# Antibody Fv substitutions against a DUF6884 domain-containing protein from Albimonas

Target sequence: MTIREGRRVDVLHLVSGGARQQPRAEAARDLYDGLWFRSARARAERAGDAWFILSARHGLLEPEARVQPYADRLDGRSAAALRAWVTLTTERMERMLPEAGRVVVLCDRDPPPELLRWLRVRYPEVETPLAGLNIAAQVLHMARDADRVMRAPPARRLARMA

Starting Fv, with heavy (HC) and light (LC) chains each numbered sequentially: VH: EVQLVESGGGLVQPGGSLRLSCATSGYISDKATMHWMRQAPGKGLEWVAGIGVLYGRTSYADSVKGRFTISVDKSKNTLYLQMNSLRAEDTAVYYCARIDFTLKGGIPQLRDVWGQGTLVTVSS VL: DIQMTQSPSSLSASVGDRVTITCRASQDIFYFLNWYQQKPGKAPKLLIYYADNLQSGVPSRFSGSGSGTDYTLTISSLQPEDFATYYCQQQYRRVRTFGAGTKVEIK

Predicted complex (target, then binder):
Amino acid sequence: MTIREGRRVDVLHLVSGGARQQPRAEAARDLYDGLWFRSARARAERAGDAWFILSARHGLLEPEARVQPYADRLDGRSAAALRAWVTLTTERMERMLPEAGRVVVLCDRDPPPELLRWLRVRYPEVETPLAGLNIAAQVLHMARDADRVMRAPPARRLARMA
Amino acid sequence: EVQLVESGGGLVQPGGSLRLSCATSGYISDKATMHWMRQAPGKGLEWVAGIGVLYGRTSYADSVKGRFTISVDKSKNTLYLQMNSLRAEDTAVYYCARIDFTLKGGIPQLRDVWGQGTLVTVSS
Amino acid sequence: DIQMTQSPSSLSASVGDRVTITCRASQDIFYFLNWYQQKPGKAPKLLIYYADNLQSGVPSRFSGSGSGTDYTLTISSLQPEDFATYYCQQQYRRVRTFGAGTKVEIK
Repeated sequence: MTIREGRRVDVLHLVSGGARQQPRAEAARDLYDGLWFRSARARAERAGDAWFILSARHGLLEPEARVQPYADRLDGRSAAALRAWVTLTTERMERMLPEAGRVVVLCDRDPPPELLRWLRVRYPEVETPLAGLNIAAQVLHMARDADRVMRAPPARRLARMA
Repeated sequence: EVQLVESGGGLVQPGGSLRLSCATSGYISDKATMHWMRQAPGKGLEWVAGIGVLYGRTSYADSVKGRFTISVDKSKNTLYLQMNSLRAEDTAVYYCARIDFTLKGGIPQLRDVWGQGTLVTVSS
Repeated sequence: DIQMTQSPSSLSASVGDRVTITCRASQDIFYFLNWYQQKPGKAPKLLIYYADNLQSGVPSRFSGSGSGTDYTLTISSLQPEDFATYYCQQQYRRVRTFGAGTKVEIK
């Protein structure tokens, strides 16, 4: 099979993994089982064409990837350790992410600024709709997807999708 | 150990076309990125094009965009560069490269593998 | 495209010298900067990736540093096998760009 011009999606969701994890290996989408993650997964699956998980241990995961539970976290890492994580994550993104007209980043804590900058030079639109919200507000925001569907998106964005 | 071998270079007139091939000795992973670089005689390196194998995401230097097409045939373990509307300034040795990403002790490492190069001469 | 300005274009040095090569990007590339070494008649090889990580098998006399727009490759004690041309290359953007190269020659 010859590969030259590949799959393009309208909206790509990137969802951070949660702290609560199943005690055994699961598909990554099933490994994280806290309320926040379940809310983000539901939003991503309902609203988007494709979604991936941002993992403190693995960088980027496909939802179907088989993953053992782990304790790694991003918060509290040194600047050097966060840089190493960004390196891992962007290398996996270069290899694993499709083209997209819009990227929606759902993180309970702000991702490293370098990751967002990297995404913004590769994708025409990158949204962080949960930024500045506390956890409870984030869950409520994601649950109100129906209100966003009822509001027409800007014509400019629809034209780029075509 | 992976080896890359370029072929298809030669003499061609301006406005002509040429297809370069880069055969690999191993299979091309869905997670690989593949690239073409070039180097004009006596000059520096220039990145020409890249492809992410999994979704076929391509990118091109402005100097070749619209004229060159990068592609991968996984069944033949071969990377291609289709070059159309060739110009004198496209004269160069063309290298293919595979940029692998691995973990060693949990630390990310890049590993590059390059071919030997193939010469393209665009001249009247 | 991001322009990479590399200095000097060439230098002459003796075995044992400390050699410094600089690379300046036209915009912030946030440590997404690689260094390549190329010997005559050979393909380039990766020396340093992401500003300061040594590739496997590269001697510890090589080091990289820098951030933002300004990056440096240092060879702490030049050896006979280090006479080559060195290129910086940004990978912050999908469209990758190389510096013009620095030729290091034996005095």

Every structure here is a prediction, and every statement about binding is inferred from those structures without measurement.

## Trial 1: HC Y55->F / HC I99->L / LC Y50->T

Computed binding goes down sharply. HC F55 in CDR-H2 keeps the tyrosine's contacts, but HC L99 in CDR-H3 loses a backbone hydrogen bond to target R95. In CDR-L2, LC T50 hydrogen-bonds to target T87 but gives up the packing and hydrogen bond that Y50 makes with target E91. Either loss could contribute.

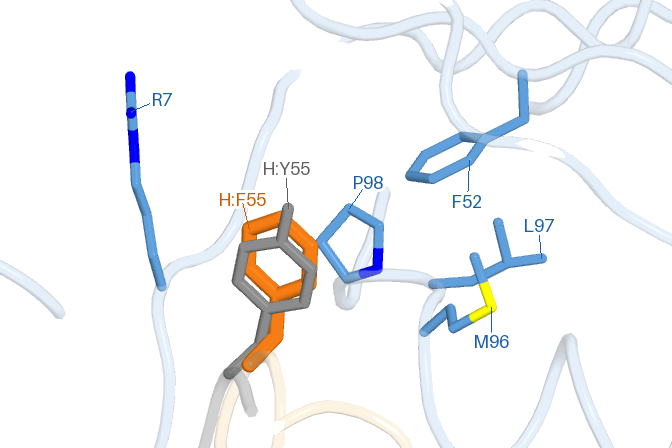
HC Y55->F near target R7, M96, L97 and P98, with the old side chain gray, the new one orange and target residues blue. Throughout, dashed lines are the polar contacts of just the one model drawn; the discussion ignores those that don't recur across predictions.

## Trial 2: HC L110->M

This substitution is strongly disfavored by the calculation. HC L110 in CDR-H3 packs against target E91, whereas the methionine variant yields no reliable binding arrangement. The contacts do not explain why so conservative an exchange costs so much.

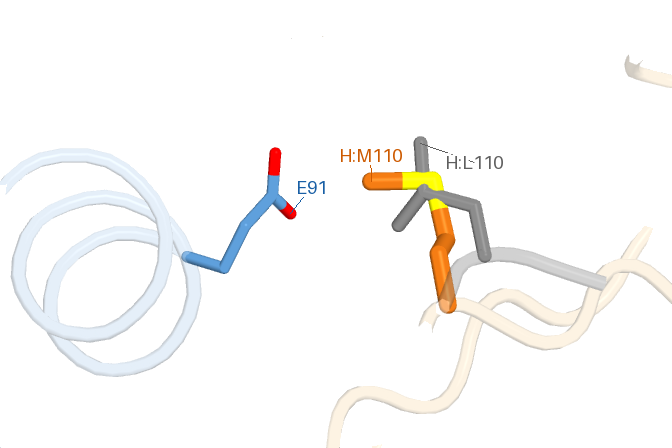
HC L110->M beside target E91.

## Trial 3: HC T33->I / HC F101->I / HC L103->V

The modelled interface improves. In CDR-H1, HC I33 keeps threonine's contact with target R95 and adds E94. In CDR-H3, HC I101 still packs against target L88 and E91 but leaves R95, while HC V103 settles against L88, which leucine only grazed. HC P108 also gains contact with target A84 and T87.

Compact, branched side chains may fit this helix better, though no single substitution can take the credit. All three are carried into the parent sequence.

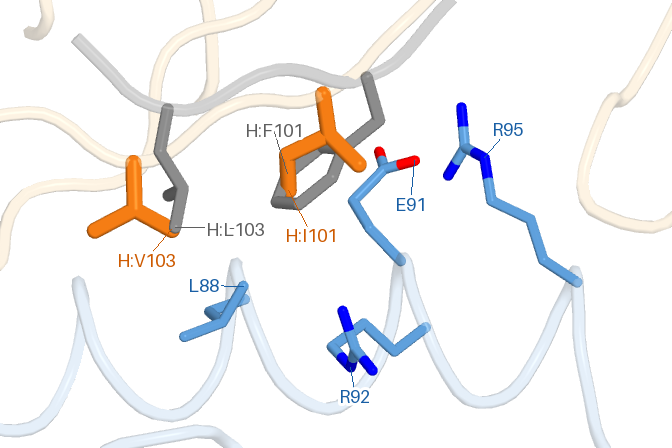
HC F101->I and HC L103->V near target L88, E91, R92 and R95.

## Trial 4: LC Y50->Q

Glutamine comes out behind in the prediction. It hydrogen-bonds to target R83, T87 and T90, but loses tyrosine's packing and hydrogen bond with target E91. Because this change stands alone, it suggests that extra polar contacts do not make up for a ring lying across T87 and E91.

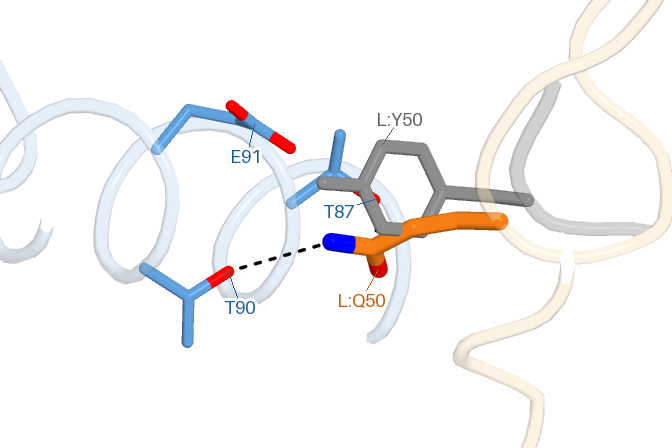
LC Y50->Q near target T87, T90 and E91.

## Trial 5: HC K31->L / HC I33->S / HC V103->T

The variant is a far poorer predicted binder, with no dependable placement on the target. In the parent sequence, HC K31 in CDR-H1 forms a salt bridge with target E62, HC I33 rests on target E94 and R95, and HC V103 on target L88. Removing the charge while making both hydrophobic positions polar plausibly undermines these contacts.

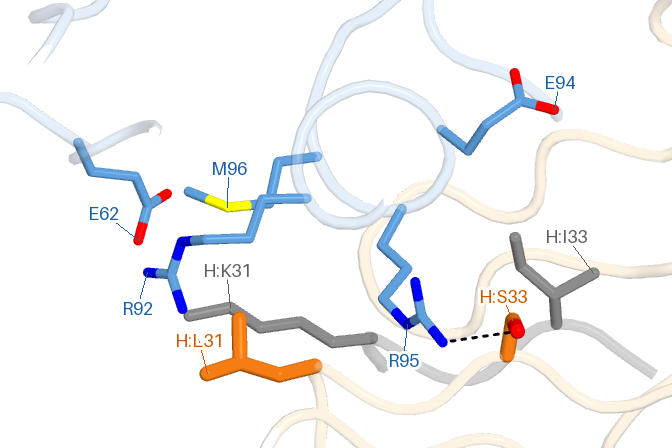
HC K31->L and HC I33->S near target E62, R92, E94, R95 and M96.

## Trial 6: HC V53->P / LC Y50->D / LC Q91->D

The modelled interface deteriorates badly, and the Fv docks differently. LC Y50 and Q91, the latter in CDR-L3, both hydrogen-bond to target E91 in the parent sequence. Aspartates there would probably repel that glutamate. Instead, LC D50 ends up skimming target P154 and R157, and LC D91 makes a backbone hydrogen bond with target N134. HC position 53 has no consistent contact either way, although proline could distort CDR-H2.

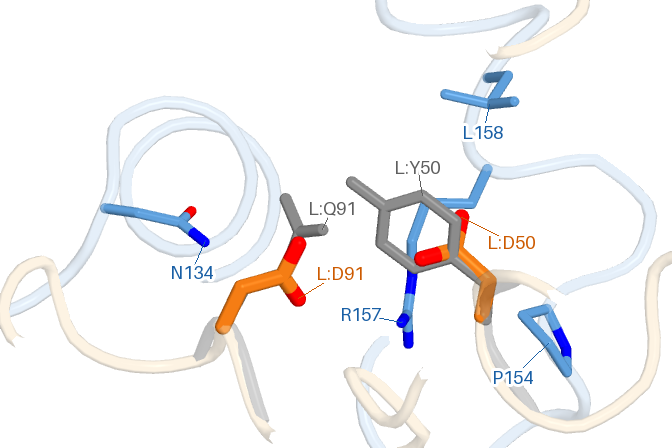
LC Y50->D and LC Q91->D near target N134, P154, R157 and L158, with the old binder overlaid on the new pose.

## Trial 7: LC Y50->W / LC Y92->E / LC R93->H

Predicted binding falls a long way. LC W50 preserves the contacts with target T87 and E91, and LC H93 in CDR-L3 still touches target V121. LC E92 trades tyrosine's packing on V121 for a salt bridge with target R117. Lost aromatic packing may matter, but so much is retained that the size of the drop remains unexplained.

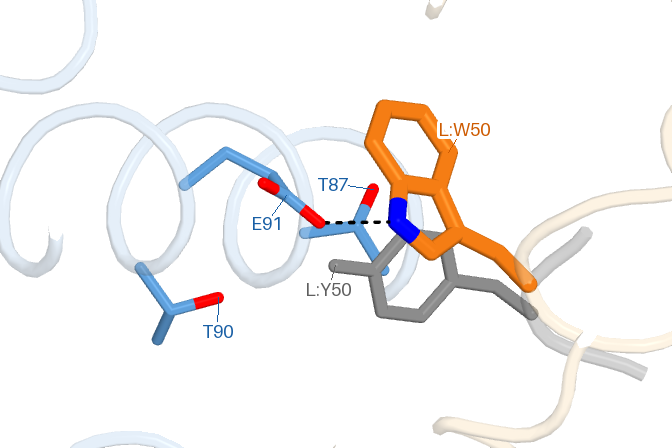
LC Y50->W near target T87, T90 and E91.

## Trial 8: HC Y55->V / HC V103->M / LC Y31->R

The calculation disfavors this combination. HC V55 keeps contact with target L97 and P98 but no longer packs against R7, while HC M103 still meets target L88. In CDR-L1, LC R31 stays against target R83, now placing positive charge beside positive charge. Repulsion and reduced packing are both plausible costs.

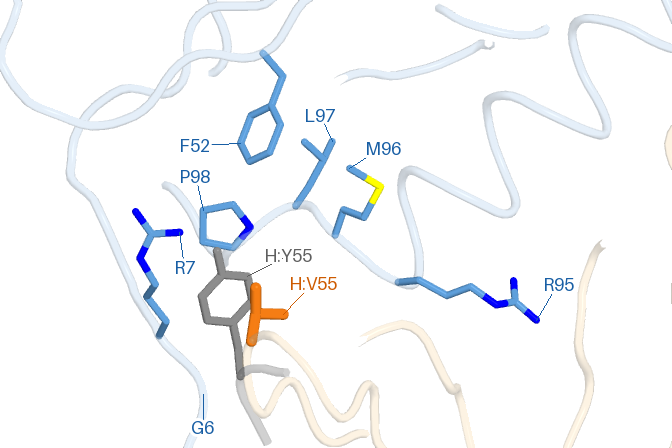
HC Y55->V near target G6, R7, M96, L97 and P98.

## Trial 9: HC L54->V / HC G56->A / HC I101->G

Computed binding goes down. In CDR-H2, HC V54 retains contact with target M96, and HC A56 gains packing on target I3 and a backbone hydrogen bond with G6. HC G101 makes a backbone hydrogen bond with target E91 but has no side chain to cover L88 and E91. That lost packing may outweigh the gains, particularly as HC K31 also releases target R95 and M96.

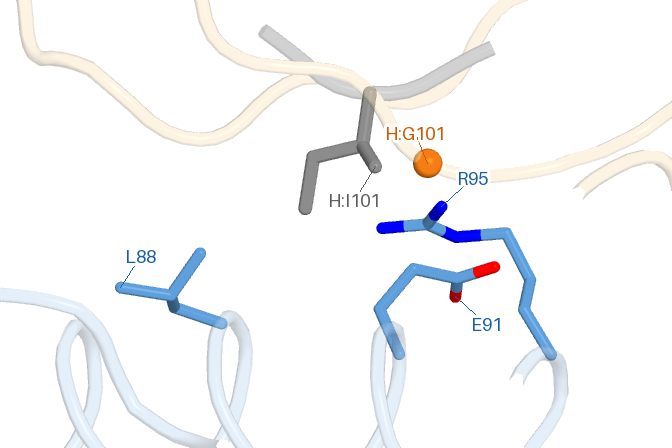
HC I101->G near target L88, E91 and R95.

## Trial 10: HC R57->W / HC P108->F / LC F30->Y

This variant lands far behind in the prediction and binds in another orientation. In the parent sequence, HC R57 in CDR-H2 hydrogen-bonds to the backbone of target L97 and P98, HC P108 packs on target A84, T87 and L88, and LC F30 on target R117. Their replacements meet target R109, L158 and the H141/M150 patch, respectively. Losing arginine's hydrogen bonds while adding bulk may unseat the original arrangement.

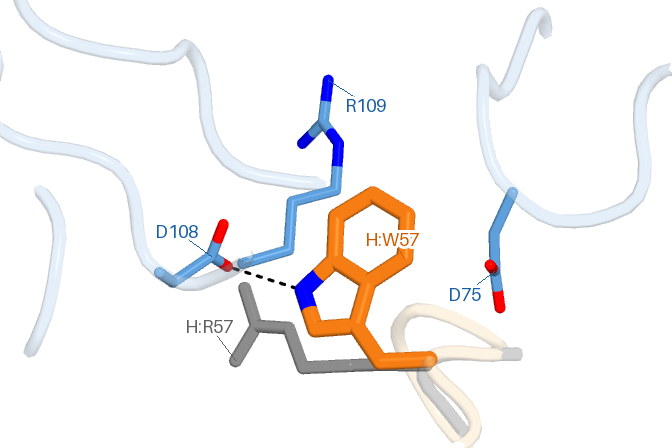
HC R57->W near target D75, D108 and R109, with the old binder overlaid on the new pose.

## Trial 11: HC P108->Y / LC F32->A / LC R93->I

Computed binding is essentially unchanged, and the parent sequence stays. HC Y108 keeps target T87 and L88 but loses A84. LC A32 abandons phenylalanine's packing on target T90 and W118, and LC I93 only brushes target V121 and R122. A new salt bridge between HC R57 and target E94 may compensate, or these positions may simply be tolerant.

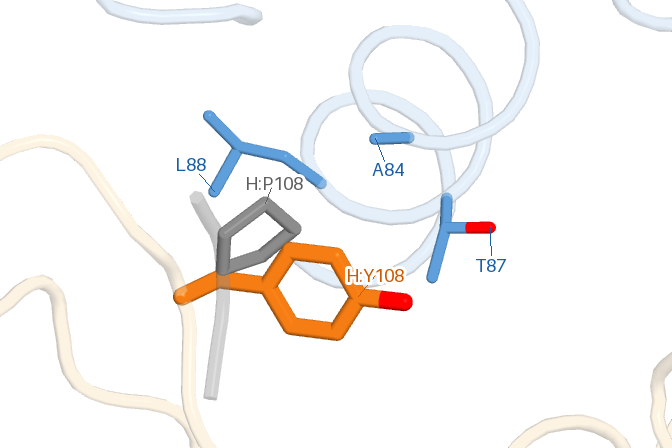
HC P108->Y near target A84, T87 and L88.

## Trial 12: HC G56->D / HC P108->W / LC R94->Y

The calculation heavily disfavors these substitutions and finds no convincing complex. In the parent sequence, HC G56 lightly touches target I3, R4 and E5, HC P108 sits against the helix, and LC R94 in CDR-L3 packs on target R122. Aspartate might repel E5, or tryptophan might crowd the helix. Since tyrosine was tolerated at HC 108 in trial 11, bulk alone is an uncertain explanation.

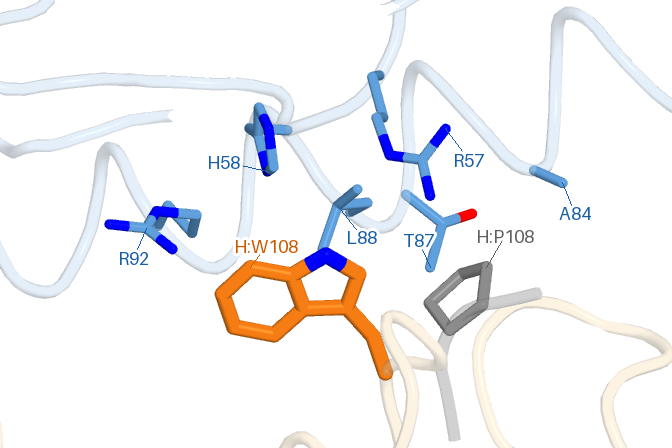
HC P108->W near target R57, H58, A84, T87, L88 and R92.

## Trial 13: HC K31->D / HC I33->T / HC Y55->R

The result is a poorer predicted binder. HC D31 keeps the backbone hydrogen bond to target R95 but loses the E62 salt bridge and M96 packing, and HC T33 loses target E94. HC R55 takes over the contacts with E62 and M96, yet surrenders tyrosine's packing on target R7, L97 and P98. Relocating the salt bridge apparently does not repay the lost packing.

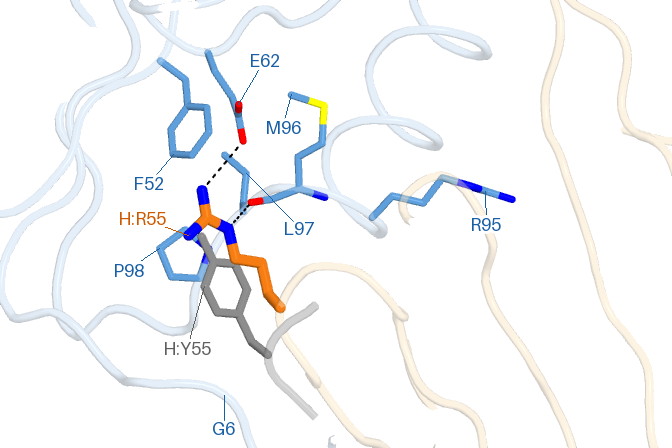
HC Y55->R near target G6, E62, M96, L97 and P98.

## Trial 14: HC I99->D

Computed binding goes up, and the substitution is kept. HC D99 preserves the backbone hydrogen bond to target R95 and adds a salt bridge with it. Neighboring HC D100 now pairs with R95 too. Answering this arginine with negative charge seems to outweigh the loss of the bridge between HC K31 and target E62, along with some packing by HC I33 and I101.

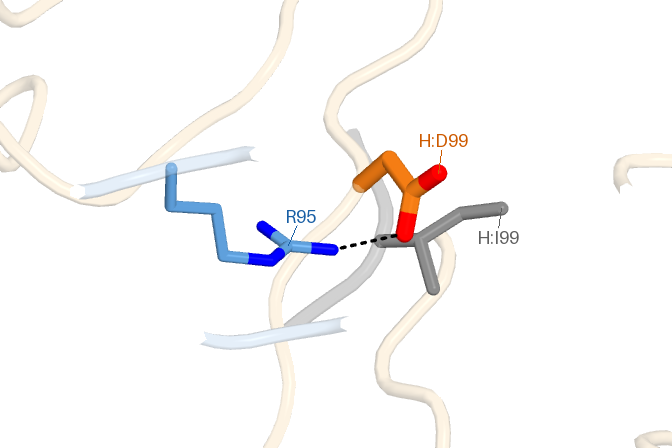
HC I99->D beside target R95.

## What the predictions favor against this target

The best design carries HC T33->I / HC I99->D / HC F101->I / HC L103->V. It is a far better predicted binder than the start, with a confidently modelled interface.

Final sequence: VH: EVQLVESGGGLVQPGGSLRLSCATSGYISDKAIMHWMRQAPGKGLEWVAGIGVLYGRTSYADSVKGRFTISVDKSKNTLYLQMNSLRAEDTAVYYCARDDITVKGGIPQLRDVWGQGTLVTVSS VL: DIQMTQSPSSLSASVGDRVTITCRASQDIFYFLNWYQQKPGKAPKLLIYYADNLQSGVPSRFSGSGSGTDYTLTISSLQPEDFATYYCQQQYRRVRTFGAGTKVEIK

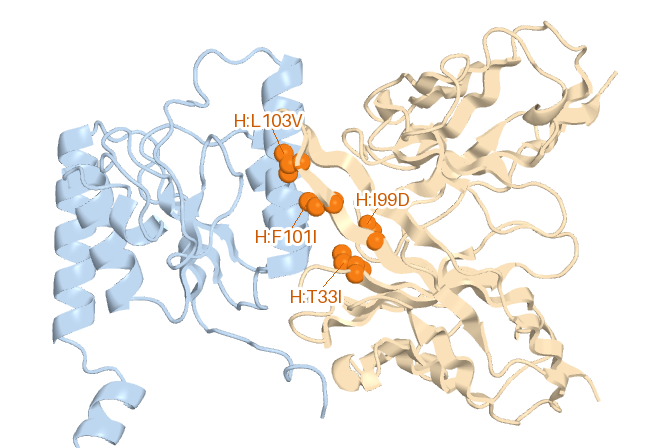
The final complex, with the target pale blue, the binder pale orange and the side chains that differ from the start as orange spheres.

The predictions favor acidic residues at HC 99 and 100 facing target R95, and compact hydrophobic side chains at HC 33, 101 and 103, a preference established only as a group. Around target E91, they favor tyrosine at LC 50 and a neutral hydrogen-bond donor such as LC Q91. Leucine at HC 110 is preferred over methionine, for unclear reasons.

HC Y55 and R57 hold the target's L97 to E99 loop through aromatic packing and hydrogen bonds, while LC Y92 covers target W118 and V121. These appear worth keeping, although each was only changed alongside other positions.

The likely things to avoid are acids facing target E91, positive charge beside target R83, and trading well-packed side chains for extra polar contacts.